# A minibinder against a tetratricopeptide repeat protein

The target was a tetratricopeptide repeat protein from a Planctomycetota bacterium.

Target sequence: MSDAALEHYKGGLALYGEGKYTLAVVEYDKALALKPEWSDVLQAKGMAQMHSGKLEQALATLKRVTELAPEDPLAFTSLSMAYVRLENIEEAEKAQAQARLLSWKQELKTNPDAPRPDDGGMAVQQ

Starting binder sequence: MKEELLKEIAEEVAKSLERVKKLYKSGEISDEKYRIIILQLKDVLRELEKYSGIERIIEELESQ

This is the structural model for those sequences.
């Protein structure tokens, strides 16, 4: 028997792939009503909101994703893009630096010898 | 708009694509999770395409 939240998520992804972003958000919200802290769905919702031009909503959604999935580089890459869309370059740079650090940490899980990213900065903290 | 920041975002997307493909091949993520992540990464690239000049950066990354 399929999980109802998963079926709503899958329906939203299909609509998203068709470019029907507002309808995708409706389905994602149905999934989130059943599983409110499902970060994958929130991530998809934030991207759909960004594509449909709802930039402040996308920012709020994607910030929540970084709180729920603080080790996921995609969460911070997406957040950075939302900040770029909002022309907040300072915050976009901070989010992207975090994404770069997290991307390296993820690589270590499948390649323990992955070299630390060469950045000239020392500001990234985790 | 900083062109360097957009290049860094595109580069992180490319790295994430490589990592996700490796995880999928090793069986560490399901088919469904793989499809979701690939779709989300491609969407970041689509957002980047809205900016002048970034298309050349994306093409360079895809040619590697």
């Amino acid at each position: 028997m399929s999980d109802a939240a998963l079926e709503h998520y899958k329906g939203g992804l299909a609509l998203y792939g068709e470019g029907k972003y507002t309808l995708a958000v409706v389905e994602y919200d149905k999934a989130l009503a059943l599983k409110p802290e499902w970060s994958d769905v929130l991530q998809a919702k934030g991207m759909a909101q960004m594509h449909s031009g709802k930039l402040e909503q996308a920012l709020a959604t994607l910030k929540r994703v970084t709180e729920l999935a603080p080790e996921d580089p995609l969460a911070f890459t997406s957040l950075s893009m939302a900040y770029v869309r909002l022309e907040n370059i300072e915050e976009a740079e901070k989010a992207q630096a975090q994404a770069r650090l997290l991307s390296w940490k993820q690589e270590l899980k499948t390649n323990p010898d992955a070299p630390r990213p060469d950045d000239g900065g020392m500001a990234v903290q985790q | 708009m900083k062109e360097e920041l957009l290049k860094e975002i595109a580069e992180e997307v490319a790295k994430s694509l490589e990592r996700v493909k490796k995880l999928y091949k090793s069986g560490e993520i399901s088919d469904e999770k793989y499809r979701i992540i690939i779709l989300q990464l491609k969407d970041v690239l689509r957002e980047l395409e809205k900016y002048s000049g970034i298309e050349r950066i994306i093409e360079e990354l895809e040619s590697q």

All structures and binding effects described here were predicted by computation, not measured.

## Along the two binder helices

After p.Glu12Val, the binder was predicted to bind tighter. Glu12, on its first helix, had rested against target Arg100 and hydrogen-bonded to Ser103. Valine gave up that bond but fitted against target Ala99, Arg100 and Ser103, suggesting that a compact nonpolar group suited this patch. Binder Lys15 also gained a salt bridge to target Glu107. This variant became the template, the design on which further swaps were made.

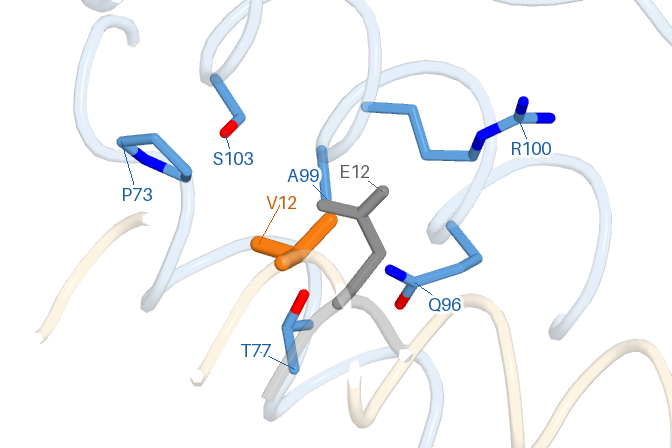
The p.Glu12Val swap, with the old side chain gray, the new one orange, and target residues including Ala99, Arg100 and Ser103 blue. Only one of the repeated predictions is pictured each time, with dashes for its possible hydrogen bonds; only those that persist from model to model count as bonds in the text.

With p.Glu47Asp, on the second helix, predicted binding suffered. The shorter acid kept the salt bridge to target Arg85 but lost the hydrogen bond to His51 and the contact with Met81. Reach apparently mattered as well as charge, and the template kept Glu47.

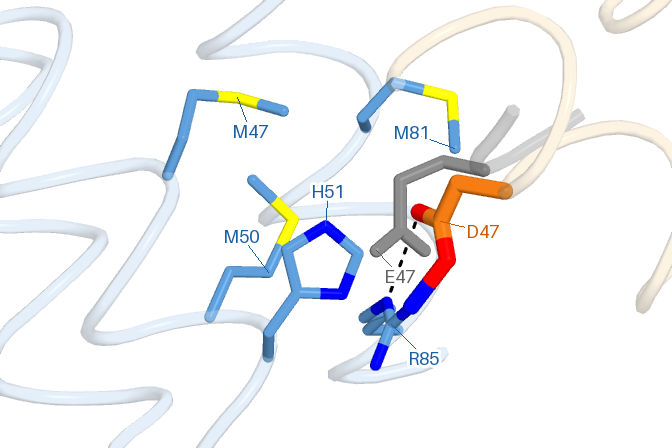
The p.Glu47Asp swap beside target His51, Met81 and Arg85.

Modelled engagement of the target by the p.Lys15Leu variant waned. Leucine only grazed target Ser103, which was probably poor compensation for losing the salt bridge to Glu107. Lys15 stayed in the template.

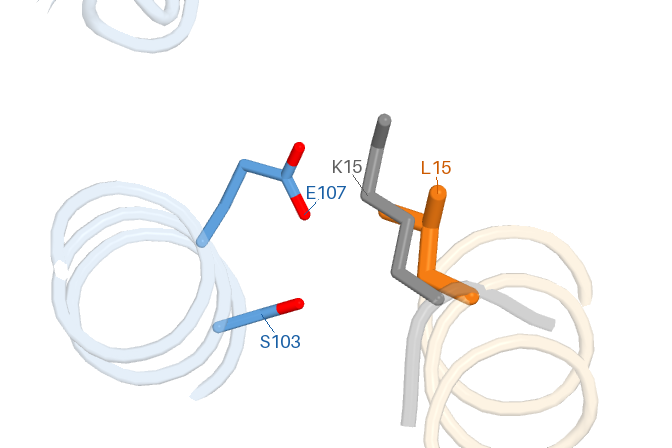
The p.Lys15Leu swap with target Ser103 and Glu107.

The p.Glu32Leu swap was expected to improve binding. Early in the second helix, it traded a salt bridge to target Lys10 for a light touch on target Leu6, hardly an explanation in itself. New contacts elsewhere, of binder Ser16 with target Leu74 and binder Leu39 with target Leu13, may have contributed. Leu32 was carried forward.

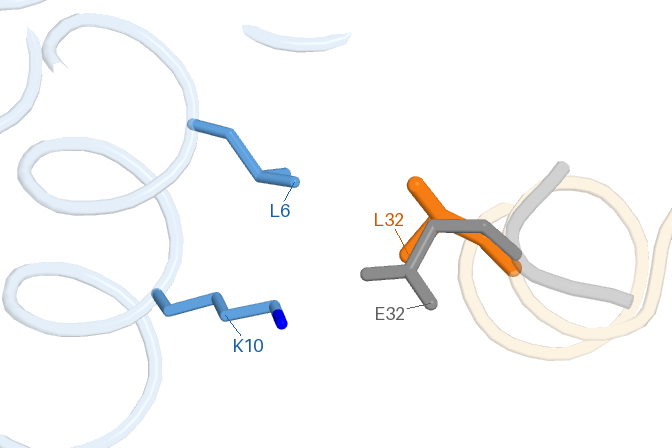
The p.Glu32Leu swap near target Leu6 and Lys10.

For the variant combining p.Glu8Tyr, p.Gln40Met and p.Lys50Arg, computed affinity held roughly steady. Tyr8 still lay against target Arg100, without the salt bridge. Met40 lost the hydrogen bond to target Asp40, but kept contact with target Gln43 and added Leu74. Arg50 leaned on the like-charged target Arg85. Gains and losses may have cancelled, and none of these swaps was kept.

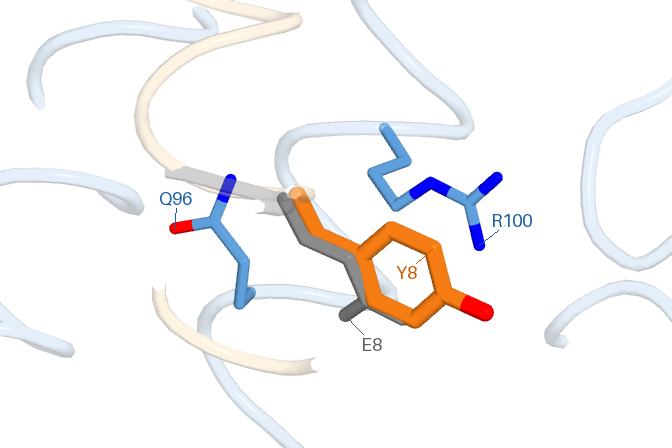
The p.Glu8Tyr swap with target Gln96 and Arg100.

## The first helix against target residues 84 to 107

The reversal p.Val12Glu, compared with the template, was predicted to reduce affinity. Glutamate recovered its hydrogen bond to target Ser103 but surrendered the packing against Ala99 and Arg100, and binder Lys15 lost its salt bridge. This supported a preference for nonpolar contact here, and Val12 remained.

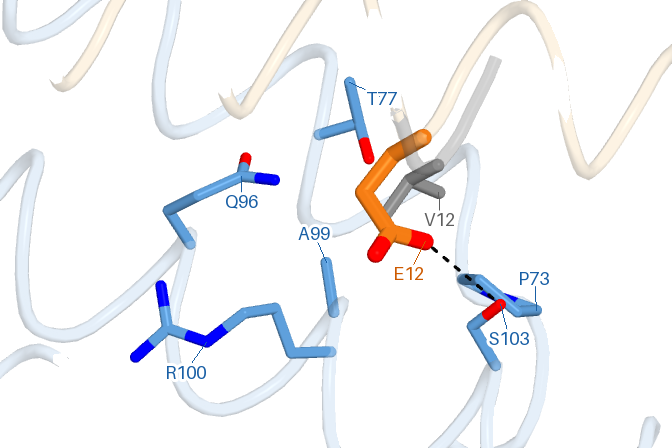
The p.Val12Glu swap beside target Ala99, Arg100 and Ser103.

After p.Leu5Lys, the binder was expected to bind far more loosely. Leu5 had nestled among target Val84, Ala92, Glu93 and Gln96. With lysine, the complex could not be modelled reliably, so no new contacts could be read. Placing a charge in a partly nonpolar niche was a plausible cause, and the swap was discarded.

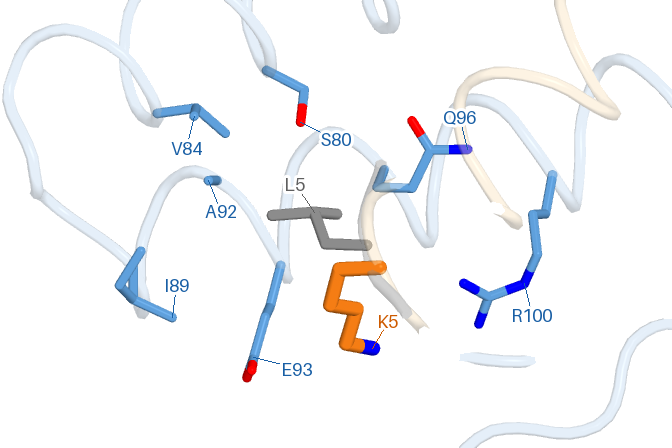
The p.Leu5Lys swap with target Val84, Ala92, Glu93 and Gln96.

## The middle of the interface and its flanks

With p.Asp43Phe, predicted binding suffered. On the second helix, Asp43 had hydrogen-bonded to target Tyr16 and touched target Met47. The ring lost both interactions and lay instead against target Leu13, Tyr16 and Gly17, while binder Ile36 and Gln40 each lost a contact. Its bulk may have disturbed the seating of the helix. The template was unchanged.

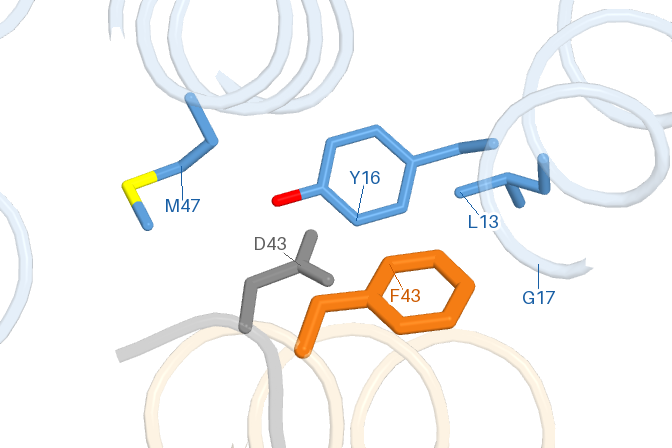
The p.Asp43Phe swap among target Leu13, Tyr16, Gly17 and Met47.

Modelled engagement by the variant carrying p.Leu5Ile, p.Val44Trp and p.Leu48Val waned sharply. Ile5 exchanged target Gln96 for Ile89, and Val48 lost leucine's hold on target Met81. Where Val44 had touched only target Thr77, tryptophan also reached target Met47, Leu74, Ser78 and Met81. Broader contact thus did not ensure a better prediction, although no single swap could be blamed. All were dropped.

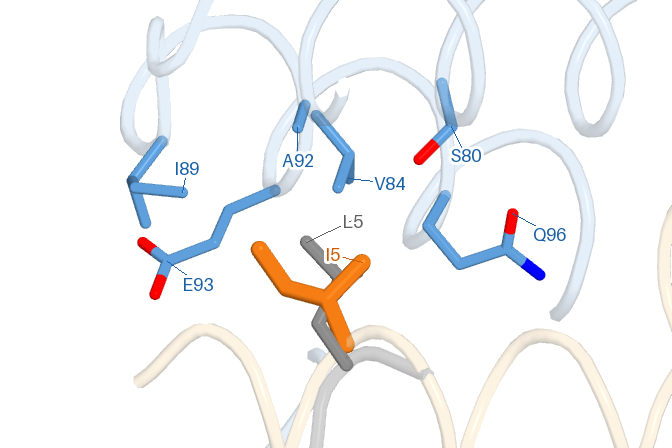
The p.Leu5Ile swap with target Val84, Ile89, Ala92, Glu93 and Gln96.

The p.Glu47Ser swap was expected to weaken binding. Serine merely brushed target Met47, His51 and Met81, making neither glutamate's hydrogen bond to His51 nor its salt bridge to Arg85. It seemed too short to span these partners, and Glu47 stayed.

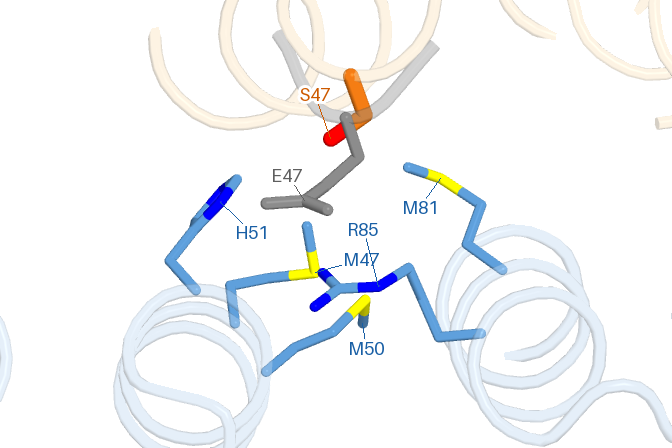
The p.Glu47Ser swap near target Met47, His51, Met81 and Arg85.

For the p.Gln40Ala variant, computed affinity declined. Binder Gln40 had hydrogen-bonded to target Asp40 and lain against target Gln43, whereas alanine touched only target Leu74. A methyl group probably left this polar patch underfilled. The template retained glutamine.

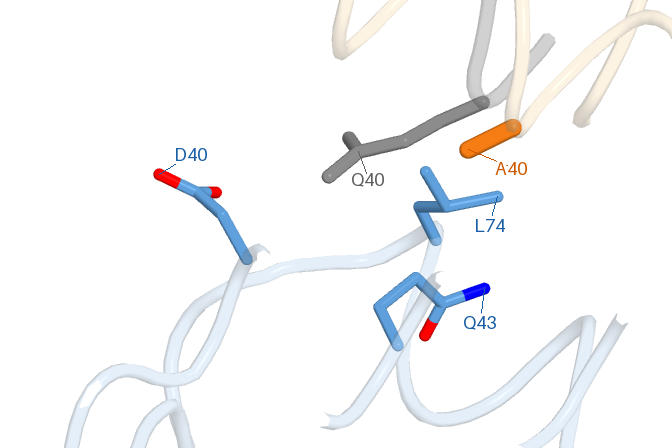
The p.Gln40Ala swap with target Asp40, Gln43 and Leu74.

The p.Lys50Thr swap, compared with the template, was predicted to reduce affinity. It removed a positive charge from beside target Arg85, which might have seemed helpful, and made no lasting contact of its own. The contacts offered little explanation, though threonine's branched side chain generally suits helices less well than lysine's. Lys50 was kept.

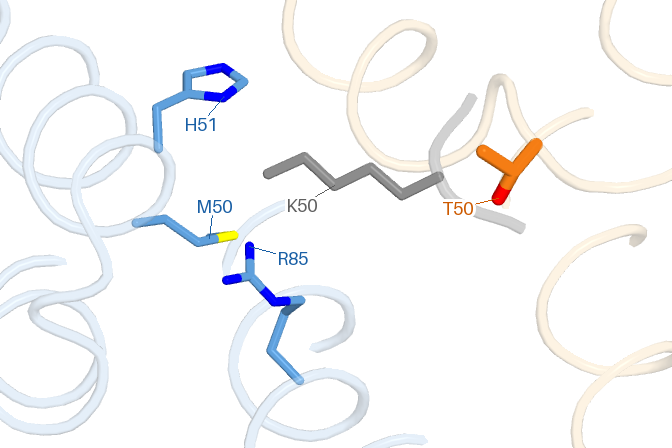
The p.Lys50Thr swap near target Met50, His51 and Arg85.

After p.Ile9Leu, on the first helix, the binder was predicted to bind more loosely. Both isomers touched target Thr77 and Gln96, but leucine met Ser80 in place of Met81. Farther away, binder Lys33 lost its salt bridge to target Asp40. Shape appeared to matter even at equal size, and Ile9 remained.

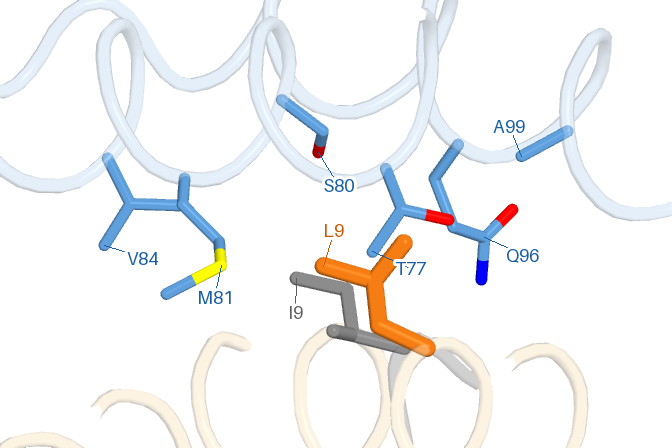
The p.Ile9Leu swap among target Thr77, Ser80, Met81 and Gln96.

With p.Asp43Ala, predicted binding improved. Alanine kept the packing against target Tyr16 and Met47, and its backbone hydrogen-bonded to target His51. Binder Glu47 and Tyr51 also gained contact with target Met81. Because alanine and phenylalanine both forfeited the hydrogen bond to Tyr16, their opposite outcomes suggested that a small, uncharged residue let the helix settle better. This variant became the template.

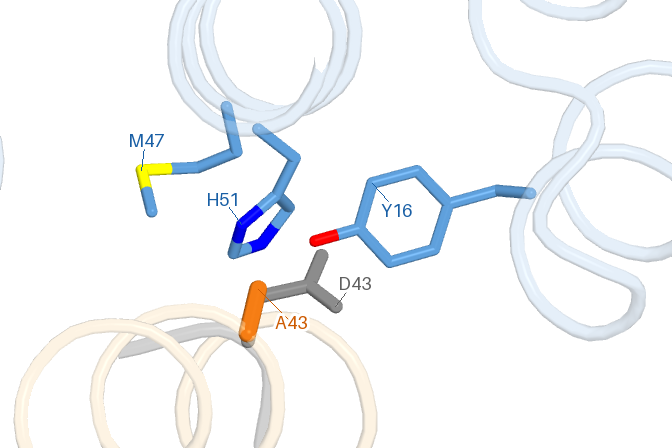
The p.Asp43Ala swap beside target Tyr16, Met47 and His51.

When p.Glu47Asp was made on this template, modelled engagement waned sharply. This time aspartate preserved the packing against target Met50, His51 and Met81, as well as the salt bridge to Arg85. The hydrogen bond to His51 disappeared, as in every replacement of Glu47, making it the likeliest common cause. Binder Arg46 also lost a hydrogen bond to target Tyr21. Glutamate was retained.

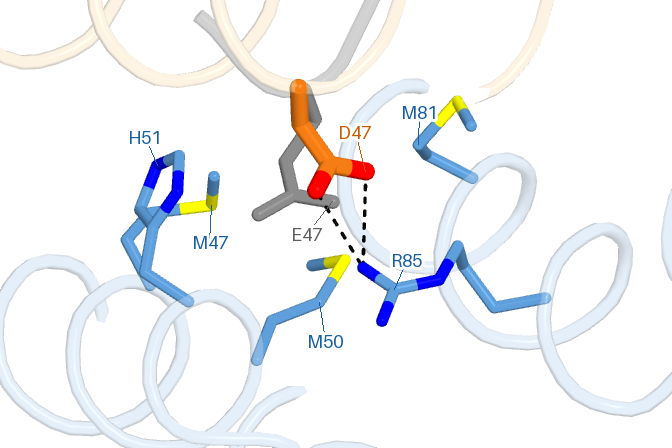
The p.Glu47Asp swap with target Met50, His51, Met81 and Arg85.

## The amino terminus and the face of the second helix

Together, p.Met1Ser, p.Leu5Val and p.Leu39Phe were expected to improve binding. Ser1 made a backbone hydrogen bond to target Glu93, which methionine had only skimmed. Val5 kept target Ala92, Glu93 and Gln96 but no longer reached Val84, and Phe39 rested on target Leu13 as leucine had. Binder Leu6 and Ile9 gained contacts with target Met81 and Ser80, respectively. The benefit could not be assigned to any one swap, and all three entered the template.

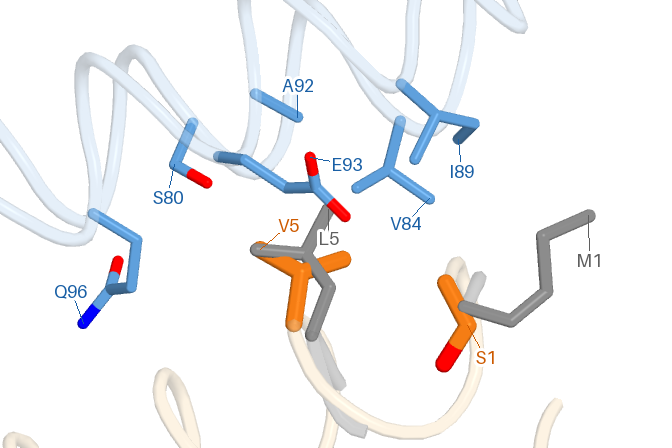
The p.Leu5Val and p.Met1Ser swaps with target Val84, Ala92, Glu93 and Gln96.

For the p.Lys50Glu variant, computed affinity held about steady. Glutamate removed the like-charge pairing with target Arg85, but formed no salt bridge and only grazed target His51. Taken with the threonine result, this suggested that repulsion here cost little and that a long, helix-friendly side chain mattered more than its charge. The template kept lysine.

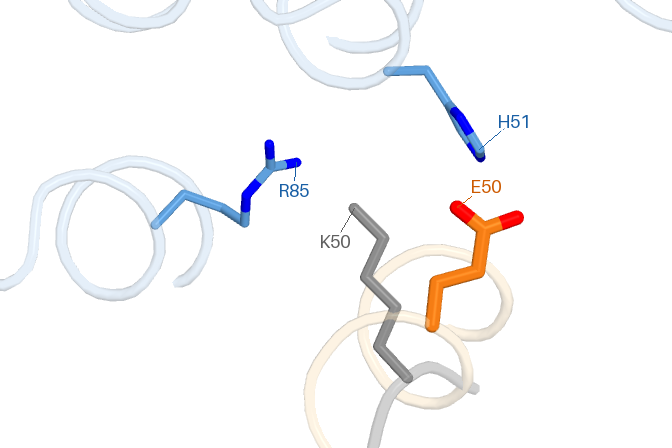
The p.Lys50Glu swap near target His51 and Arg85.

The p.Gln40Lys swap, compared with the template, was predicted to leave affinity roughly unchanged. Lysine formed salt bridges to target Asp40 and Asp72 and lay against target Gln43 and Leu74. However, binder Lys33 lost its own bridge to Asp40, so one pairing may simply have displaced another. The swap was not adopted.

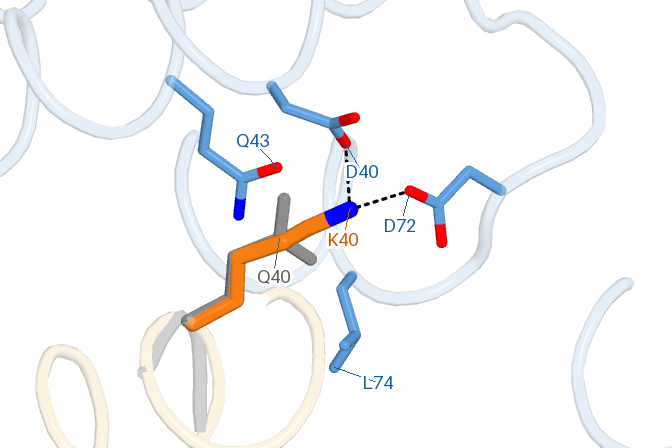
The p.Gln40Lys swap among target Asp40, Gln43, Asp72 and Leu74.

## The whole interface

The best design combined p.Met1Ser, p.Leu5Val, p.Glu12Val, p.Glu32Leu, p.Leu39Phe and p.Asp43Ala. It was predicted to bind far better than the starting binder, and its interface was modelled with confidence.

Final binder sequence: SKEEVLKEIAEVVAKSLERVKKLYKSGEISDLKYRIIIFQLKAVLRELEKYSGIERIIEELESQ

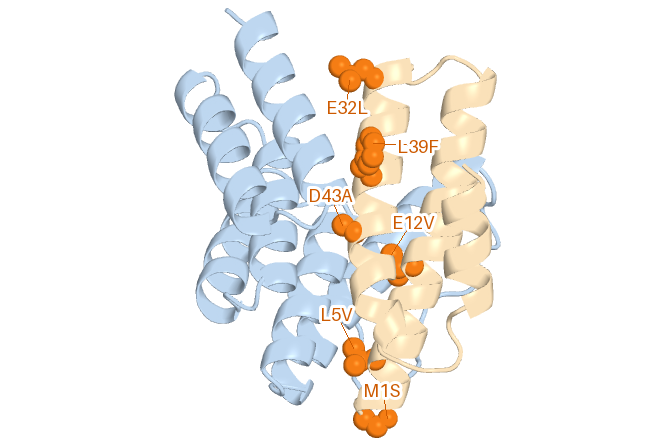
The final complex, with the target pale blue, the binder pale orange and the side chains that differ from the start as orange spheres.

On the binder's first helix, the predictions favored a nonpolar stripe: valine or leucine at position 5 against target Ala92, isoleucine at 9 against target Met81, and valine at 12 against target Arg100 and Ser103. Beyond it, they favored a lysine at 15 to pair with target Glu107.

On the second helix, they favored glutamate at 47, long enough to bond with both target His51 and Arg85, and a small alanine at 43. Position 40 did best with a side chain that reached target Gln43, position 32 preferred leucine to glutamate, and position 50 accepted either charge. Ser1 and Phe39 were supported only in combination with Val5.

The predictions argued most strongly against lysine at binder position 5, shortening Glu47, and the combination of Ile5, Trp44 and Val48. They also disfavored leucine at 9 or 15, glutamate at 12, alanine at 40, phenylalanine at 43 and threonine at 50.